A proline stands out in this site, on a loop just past one of the target's helices, where two helices of the starting minibinder come to rest against it. The target is a DUF4440 domain-containing protein from an Actinomycetes bacterium, possibly just one domain of it. Every complex here is a computed model, and every outcome is a prediction, not a measurement.

Target sequence: MPELPPPSRSARLAPARECRVPRRSNEREERHVSARTRALIDDFAQAWAARDLDRLMELMSDDCRFRASLGTEPGTTFEGRDEVRHGFRLFLGPADAPVLHTDSEVTLAADDFAVTRWTVHVPQPDGSVSFVRGCDIFEIADGRIALKDTYRKVVGDLPAEPD

Starting binder: MTPRAKAYLLIIRLIAGIPIPKESIISEVKEIIKELKEAGDEEMLEEFKAWVRELLKSGGYSEEYIKEVFA

Modelled complex:
């Protein structure tokens, strides 16, 4: 499973004025998006980066689901708190394993869902680094995550050119 | 790289979903098991086998393939 995004950073949606916005300024403005949802997703990403499984489960709803981007077709689904906890433990990996660097961005945060985009940096035995890119879609209910639905880009050869 | 570091690296590559050919998984696992045994690191050996077996099951690999990996 990919993992999953780590550090979140709040996305900043750009604001409305179309001008060239020189703005890269920090922040803020936004459209209006749910600050509370953004904070929830940031808390989740922080708990994930810390491998804090108890905190992750506190952020999940009672009837939560986790759709992994790996596993049996179309990706393994973990349903309910016990299965979701198991899926998270599997994808966090062993406590003593290296934590992978991930770049992540919250691209949308609404009252009832959020989207992140991420890139995980995976070291290889030959010293090179591979990148896995993907996105997560979160459904939010009552201030908690009801679904974490993860997708990743497939790495492989393009289809062969016709003769 | 130490055998323990090799073990964690393979685990993390499997979790991250890096495409690794089936025959390469078999050879890496067998090499790491051999090296962990030679180092006497029984704790890591058992942890490594448990993690890889679970990750392969969750990844949809067949039981016959998993038996071959650990044969």
């Amino acid at each position: 499973m990919p993992e999953l995004p780590p550090p979140s950073r709040s996305a900043r949606l750009a604001p409305a004025r179309e001008c060239r916005v020189p703005r890269r300024s920090n922040e803020r403005e936004e459209r209006h998006v749910s600050a509370r949802t953004r904070a929830l997703i940031d808390d989740f990403a922080q708990a994930w980066a810390a491998r804090d499984l108890d905190r992750l489960m506190e952020l999940m709803s009672d009837d939560c689901r986790f759709r992994a981007s790996l596993g049996t077709e179309p990706g393994t689904t973990f349903e309910g708190r016990d299965e979701v906890r198991h899926g998270f433990r599997l994808f966090l990996g062993p406590a003593d394993a290296p934590v992978l660097h991930t770049d992540s961005e919250v691209t949308l945060a609404a009252d009832d869902f959020a989207v992140t985009r991420w890139t995980v940096h995976v070291p290889q035995p030959d010293g090179s680094v591979s990148f896995v890119r993907g996105c997560d879609i979160f459904e939010i209910a009552d201030g908690r995550i009801a679904l974490k639905d993860t997708y990743r880009k497939v790495v492989g050869d393009l289809p062969a050119e016709p003769d | 790289m130490t055998p323990r570091a090799k073990a964690y690296l393979l685990i993390i590559r499997l979790i991250a979903g890096i495409p690794i050919p089936k025959e390469s998984i078999i050879s890496e696992v067998k090499e790491i098991i051999k090296e962990l045994k030679e180092a006497g690191d029984e704790e890591m050996l058992e942890e490594f086998k448990a993690w890889v077996r679970e990750l392969l099951k969750s990844g949809g690999y067949s039981e016959e393939y998993i038996k071959e990996v650990f044969a």

That proline is the target's Pro94. The binder's first helix runs along its loop and reaches a strand carrying Val122, while the binder's third helix lies against the target's His86 and Leu90. Each step mutates the binder and is compared with the best design so far.

Q: Is predicted binding better after p.Leu14Ile, or not?

A: Not better; about the same. Leu14, in the first helix, only grazes the target's Met1 and Leu70, and isoleucine grazes Leu70 alone. A similar hydrophobic side chain in so marginal a position probably changes little. Leucine stays.

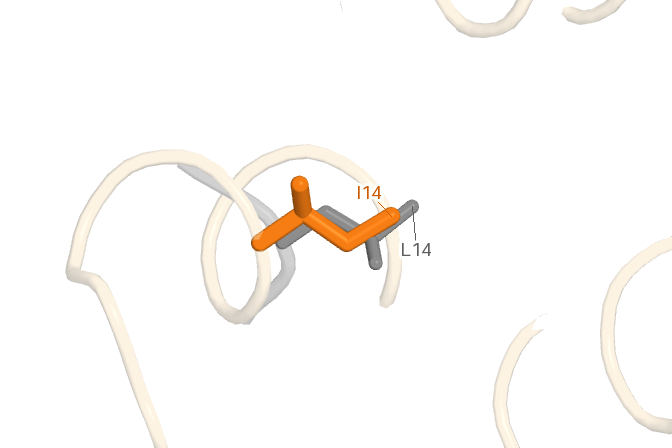
The p.Leu14Ile site, with no target residue near enough to draw; close-ups show old side chains in gray, new ones in orange and target residues in blue. Only one of the repeated predictions is pictured each time, with dashes for its possible hydrogen bonds; the discussion ignores those that don't recur across predictions.

Q: Would you expect p.Ile11Leu + p.Arg13Trp to be a gain or a loss for binding?

A: Seemingly a large loss. In the first helix, Ile11 rests on the target's Pro94, and Arg13 hydrogen-bonds to Gln124 and lies against Pro125. The variant cannot be placed reliably on the target, so its new contacts are unknown. Either the reshaped branch or the bulky ring could be responsible, and both are dropped.

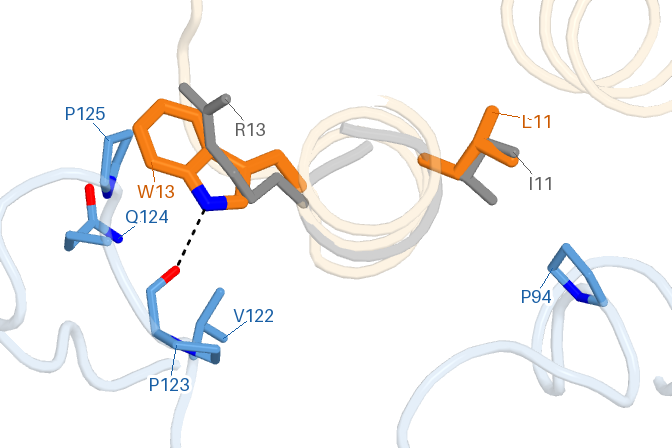
The p.Ile11Leu + p.Arg13Trp sites with target Pro94, Val122, Pro123, Gln124 and Pro125.

Q: Judge the p.Leu9Asn variant: does predicted binding drop?

A: No, it climbs. Leu9, in the first helix, leans on the target's Pro123 and Pro125, whereas asparagine hydrogen-bonds to the backbone of Pro123. Elsewhere, the binder's Tyr8 gains contact with Pro98 and its Arg13 loses the bond to Gln124. An exposed backbone carbonyl may suit a small amide better than a hydrocarbon. Asn9 is carried forward.

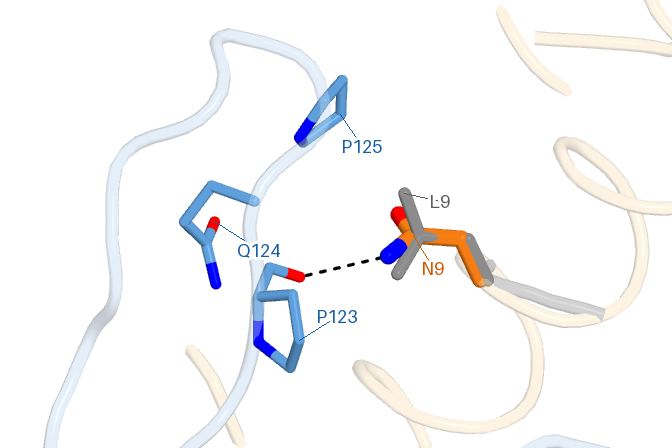
The p.Leu9Asn site with target Pro123, Gln124 and Pro125.

Q: Is modelled binding better after p.Tyr8Asn, or not?

A: Better, yes, and by a lot. Tyr8 spreads from the first helix across the target's Pro94, Asp96, Ala97 and Pro98. Asparagine touches only Asp96 and Ala97, but hydrogen-bonds to Asp96, and the binder's Arg4 now forms a salt bridge with that same aspartate. This acidic spot appears to prefer polar partners to an aromatic cover. Asn8 joins Asn9 in the best design so far.

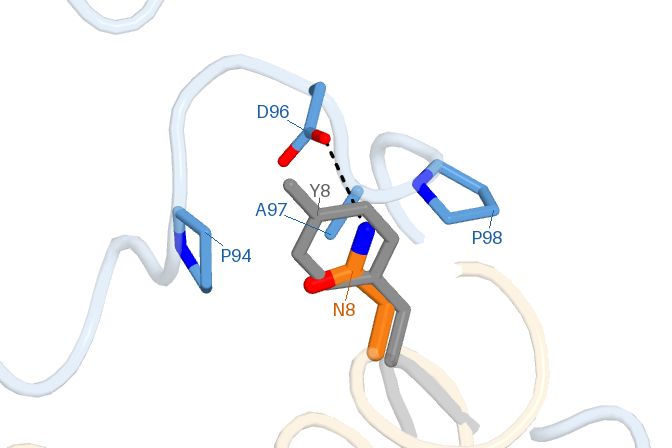
The p.Tyr8Asn site with target Pro94, Asp96, Ala97 and Pro98.

Q: In your view, is p.Ile11Glu a predicted gain or loss?

A: Seemingly a loss. Isoleucine sits against the ring of the target's Pro94, which glutamate hardly reaches, and the binder's Asn8 loses its hydrogen bond to Asp96. A carboxylate is probably a poor partner for a nonpolar ring, especially with an aspartate nearby. Ile11 remains.

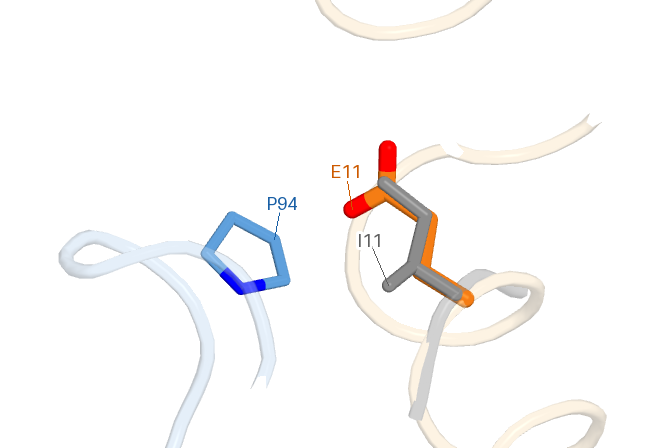
The p.Ile11Glu site with target Pro94.

Q: Judge p.Arg4Ala + p.Glu54Ala: is binding expected to drop?

A: Yes, it drops steeply. In the first helix, Ala4 touches the target's Pro94 but cannot replace the arginine's salt bridge to Asp96. In the third, Ala54 gives up the glutamate's hydrogen bond to His86 and its contact with Leu90. The binder shifts, gaining contacts at Pro94, Val122 and Arg152, while its Asn8 loses the bond to Asp96, Ile11 leaves Pro94 and Arg13 leaves Gln124. The two charged residues may hold the pose, though their shares cannot be separated here. Both stay.

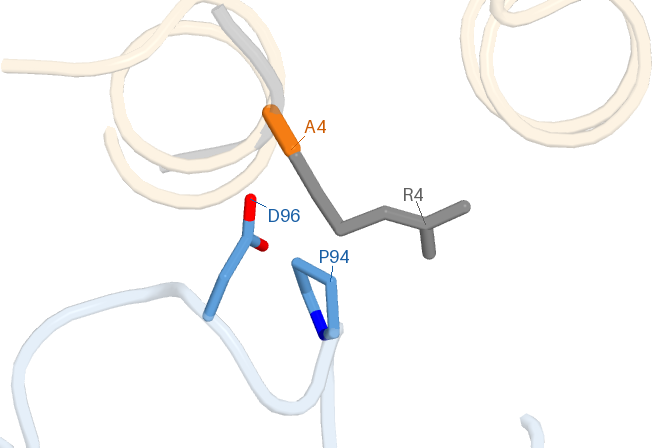
The p.Arg4Ala site with target Pro94 and Asp96, the old binder laid onto the new pose.

Q: Is computed binding better after p.Ile12Asn + p.Gly59Ala, or not?

A: Better, yes. Ile12, in the first helix, contacts the target's Leu100 and Pro123; asparagine keeps Leu100 and hydrogen-bonds to the backbone of Pro98. In the third helix, Gly59 just brushes Leu70 and Gly71, while alanine sets a methyl group against Leu70. The new bond, the added packing or alanine's preference for helices could each help. Both mutations are carried forward.

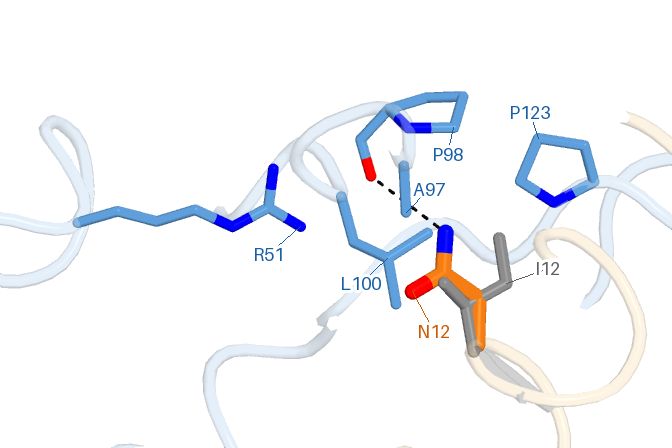
The p.Ile12Asn site with target Arg51, Ala97, Pro98, Leu100 and Pro123.

Q: Would you call p.Ala16Val + p.Gly60Tyr a gain or a loss for predicted binding?

A: Seemingly a heavy loss. Ala16, at the end of the first helix, touches the target's Val122 and bonds through its backbone to Arg152. Valine adds contact with Val132 but loses that bond. In the loop after the third helix, tyrosine presses on Gly71 and Thr72, where glycine only skims Gly71. The binder's Arg13 also leaves Gln124. Extra bulk at either position may disturb the fit, and neither mutation is kept.

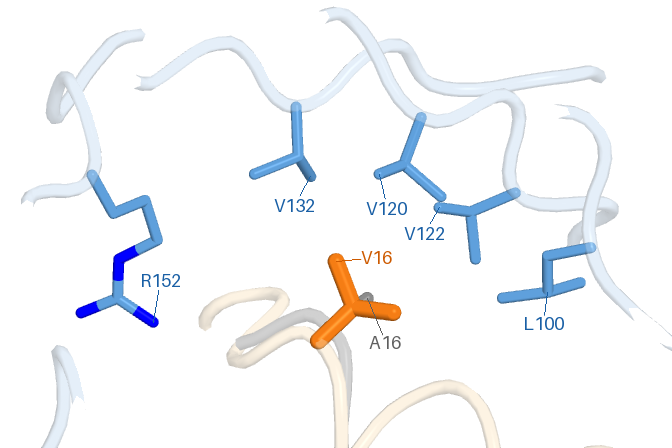
The p.Ala16Val site with target Leu100, Val120, Val122, Val132 and Arg152.

Q: Judge the p.Leu55His variant: does modelled binding drop?

A: Yes, sharply. Leu55, in the third helix, nestles against the target's Leu90, while histidine makes only glancing contact with Leu70 and Leu90. The binder's Asn8 loses its hydrogen bonds to Asp96, and Ala59 comes off Leu70. New contacts from Asn8 to Pro98 and from the binder's Pro19 to Val155 do not compensate. A polar ring seems ill suited to this leucine patch, so Leu55 stays.

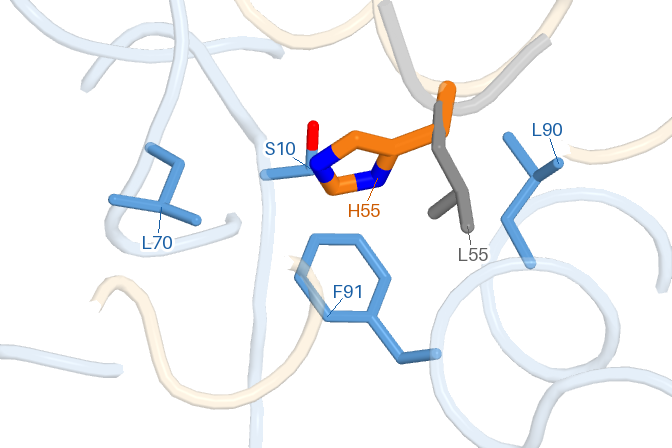
The p.Leu55His site with target Ser10, Leu70, Leu90 and Phe91.

Q: Is predicted binding better after p.Lys22Phe, or not?

A: No, it is much worse. Neither side chain at this second-helix position makes lasting contact with the target, yet the binder's Glu54 loses touch with Leu90 and its Ala59 with Leu70. Local contacts do not explain this; perhaps the third helix is disturbed indirectly. Lysine is retained.

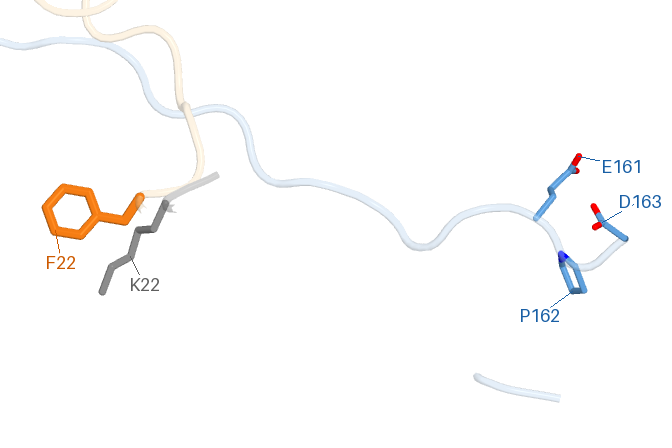
The p.Lys22Phe site with target Glu161, Pro162 and Asp163.

Q: Do you expect a gain or a loss for binding from p.Ile18Leu?

A: Seemingly neither; a wash. From the loop after the first helix, Ile18 lies on the target's Val122 and Val132. Leucine keeps both and adds Ser130, so this strand surface appears to accept either hydrophobic shape. The design keeps isoleucine.

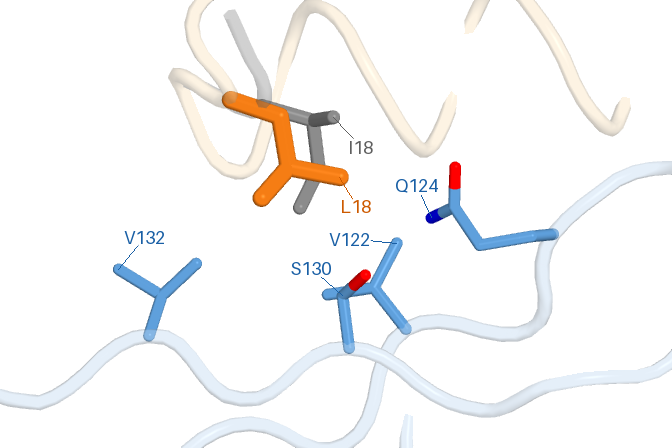
The p.Ile18Leu site with target Val122, Gln124, Ser130 and Val132.

Q: Judge p.Glu54Asp + p.Ser62Lys: does computed binding drop?

A: No, it holds steady. The shorter Asp54 still touches the target's Leu90 but loses the hydrogen bond to His86. Lys62, replacing a loop serine with no regular contact, forms a salt bridge with the target's terminal Asp163. The effects may cancel, or both may be small. Neither mutation is adopted.

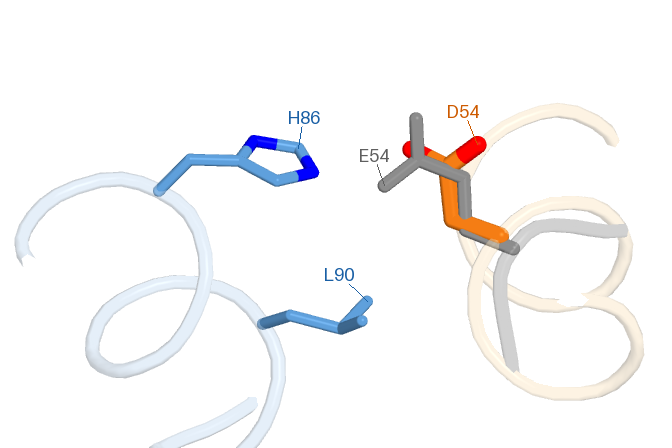
The p.Glu54Asp site with target His86 and Leu90.

Q: Is binding predicted to be better after p.Asn12Ile + p.Ser62Tyr, or not?

A: No, it is worse. Restoring isoleucine regains the target's Pro123 but gives up the bond to the Pro98 backbone, and the binder's Asn8 loses its bond to the Asp96 backbone. Tyr62, like the serine, has no lasting target contact. That points toward Asn12 being useful, although an indirect cost from tyrosine cannot be excluded. Asn12 and Ser62 remain.

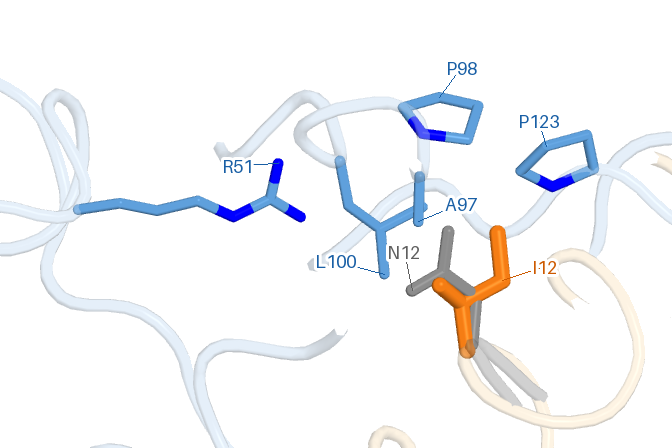
The p.Asn12Ile site with target Arg51, Ala97, Pro98, Leu100 and Pro123.

Q: In your view, is p.Glu54Gln a modelled gain or loss?

A: Seemingly a loss. Glutamine keeps contact with the target's Leu90 but not the hydrogen bond to His86. Aspartate also lacks that bond and is tolerated alongside Lys62, so the negative charge may matter more than the bond itself, plausibly because the target's helix also carries Arg89. Glu54 stays.

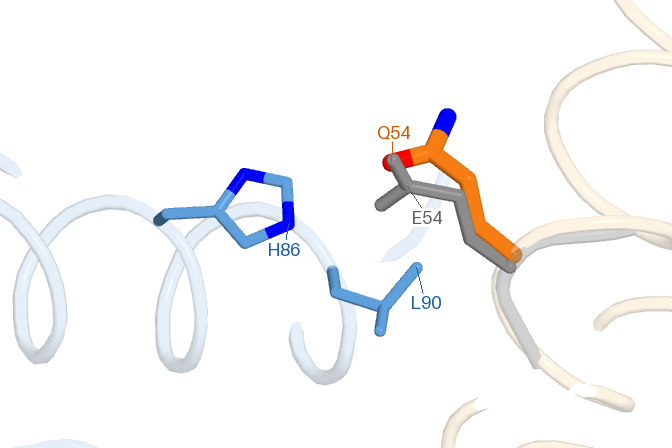
The p.Glu54Gln site with target His86 and Leu90.

Q: Judge the p.Gly60Ala variant: is binding expected to drop?

A: No, it holds steady. Alanine turns the loop glycine's faint contact with the target's Gly71 into a firmer one. There seems to be room for a methyl group but little reward for it, and glycine is kept.

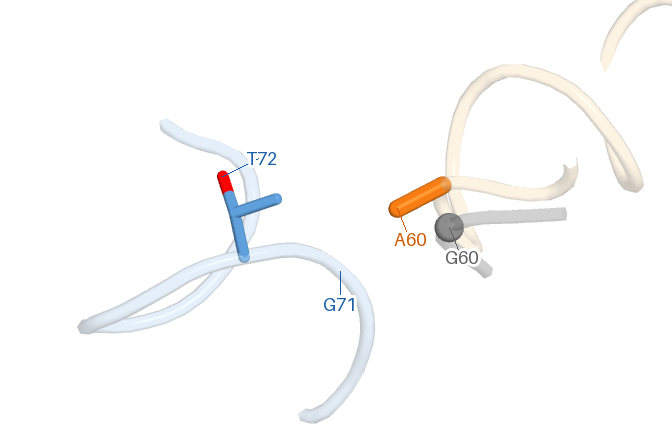
The p.Gly60Ala site with target Gly71 and Thr72.

Q: Is computed binding better after p.Tyr61Gln, or not?

A: Not better; essentially unchanged. Neither residue at this loop position engages the target consistently. The binder's Asn8 loses its bond to the Asp96 backbone, which suggests that this particular bond is dispensable. Tyr61 remains.

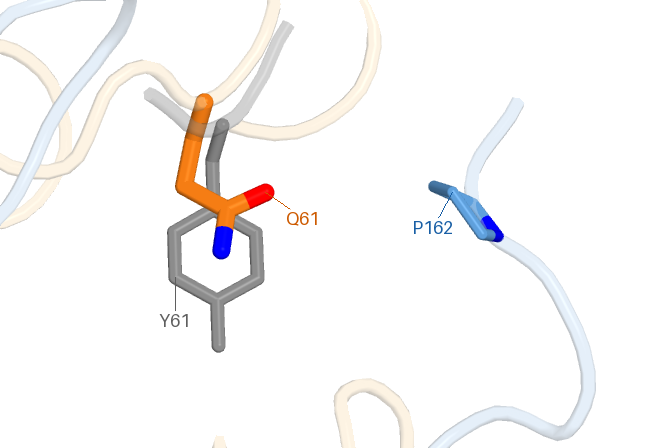
The p.Tyr61Gln site with target Pro162.

Q: Would you predict a gain or a loss for binding from p.Gly17Pro?

A: Seemingly a loss. Gly17, just past the first helix, lightly touches the target's Leu70 and Arg152, and proline sits more fully against both. The added contact does not explain the decline; proline's rigid ring may strain a turn that needs glycine's freedom. Gly17 stays.

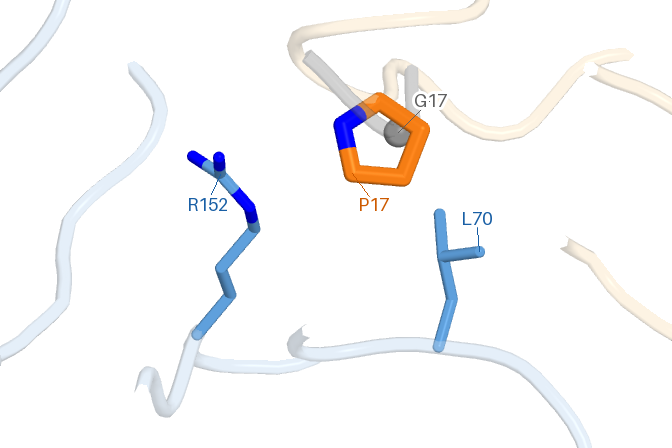
The p.Gly17Pro site with target Leu70 and Arg152.

Q: Judge the p.Tyr61Arg variant: does predicted binding drop?

A: No, it holds steady. Where tyrosine has no regular contact, arginine forms a salt bridge with the target's Asp163, which the binder's Tyr65 now touches too. A charge pair at a probably mobile chain end may be worth little. The mutation is not carried forward.

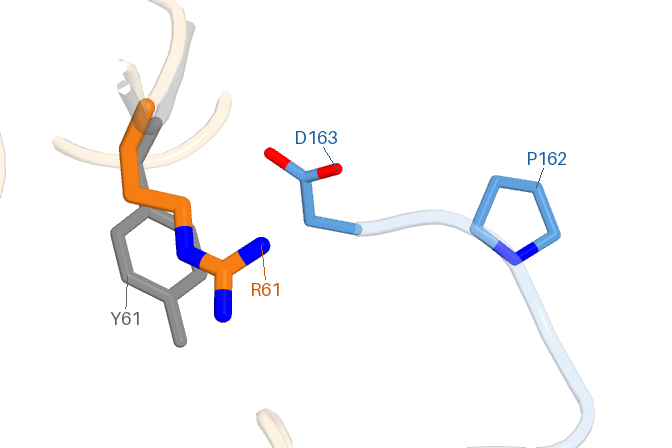
The p.Tyr61Arg site with target Pro162 and Asp163.

The best design overall carries p.Tyr8Asn + p.Leu9Asn + p.Ile12Asn + p.Gly59Ala. It is predicted to bind far better than the start, and its interface is modelled with confidence.

Final binder: MTPRAKANNLINRLIAGIPIPKESIISEVKEIIKELKEAGDEEMLEEFKAWVRELLKSAGYSEEYIKEVFA

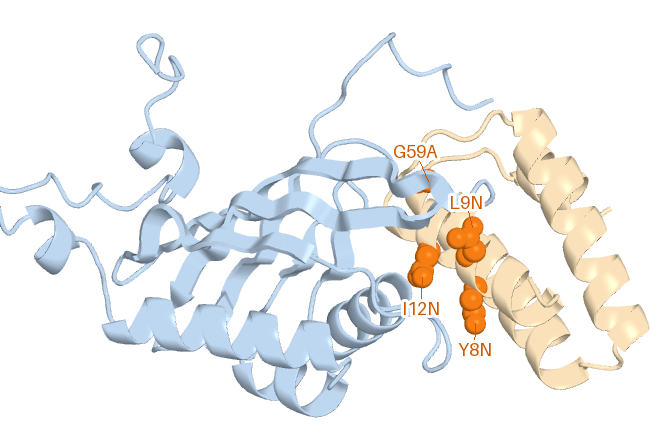
The whole final complex, with the target in pale blue, the binder in pale orange and side chains that differ from the start as orange spheres.

Against this target, the predictions favor small polar side chains along the binder's first helix. Asn8 bonds to the target's Asp96, supported by the binder's Arg4, while Asn9 and Asn12 reach the backbones of Pro123 and Pro98. The evidence is most direct for positions 8 and 9.

They also favor hydrophobic side chains on the nonpolar patches: binder Ile11 on target Pro94, Leu55 on Leu90, and isoleucine or leucine at 18 on Val122 and Val132. Ala59 meets Leu70, though its own contribution is not isolated. Binder Ile15 on Phe91 and Trp51 on Gly93 and Pro94 are part of the interface but go untested. Position 54, facing the target's His86, appears to want an acid.

The predictions argue against glutamate at binder position 11, histidine at 55, proline at 17 and phenylalanine at 22, and against enlarging 16 and 60 together. Salt bridges to the target's terminal Asp163 bring no evident predicted gain.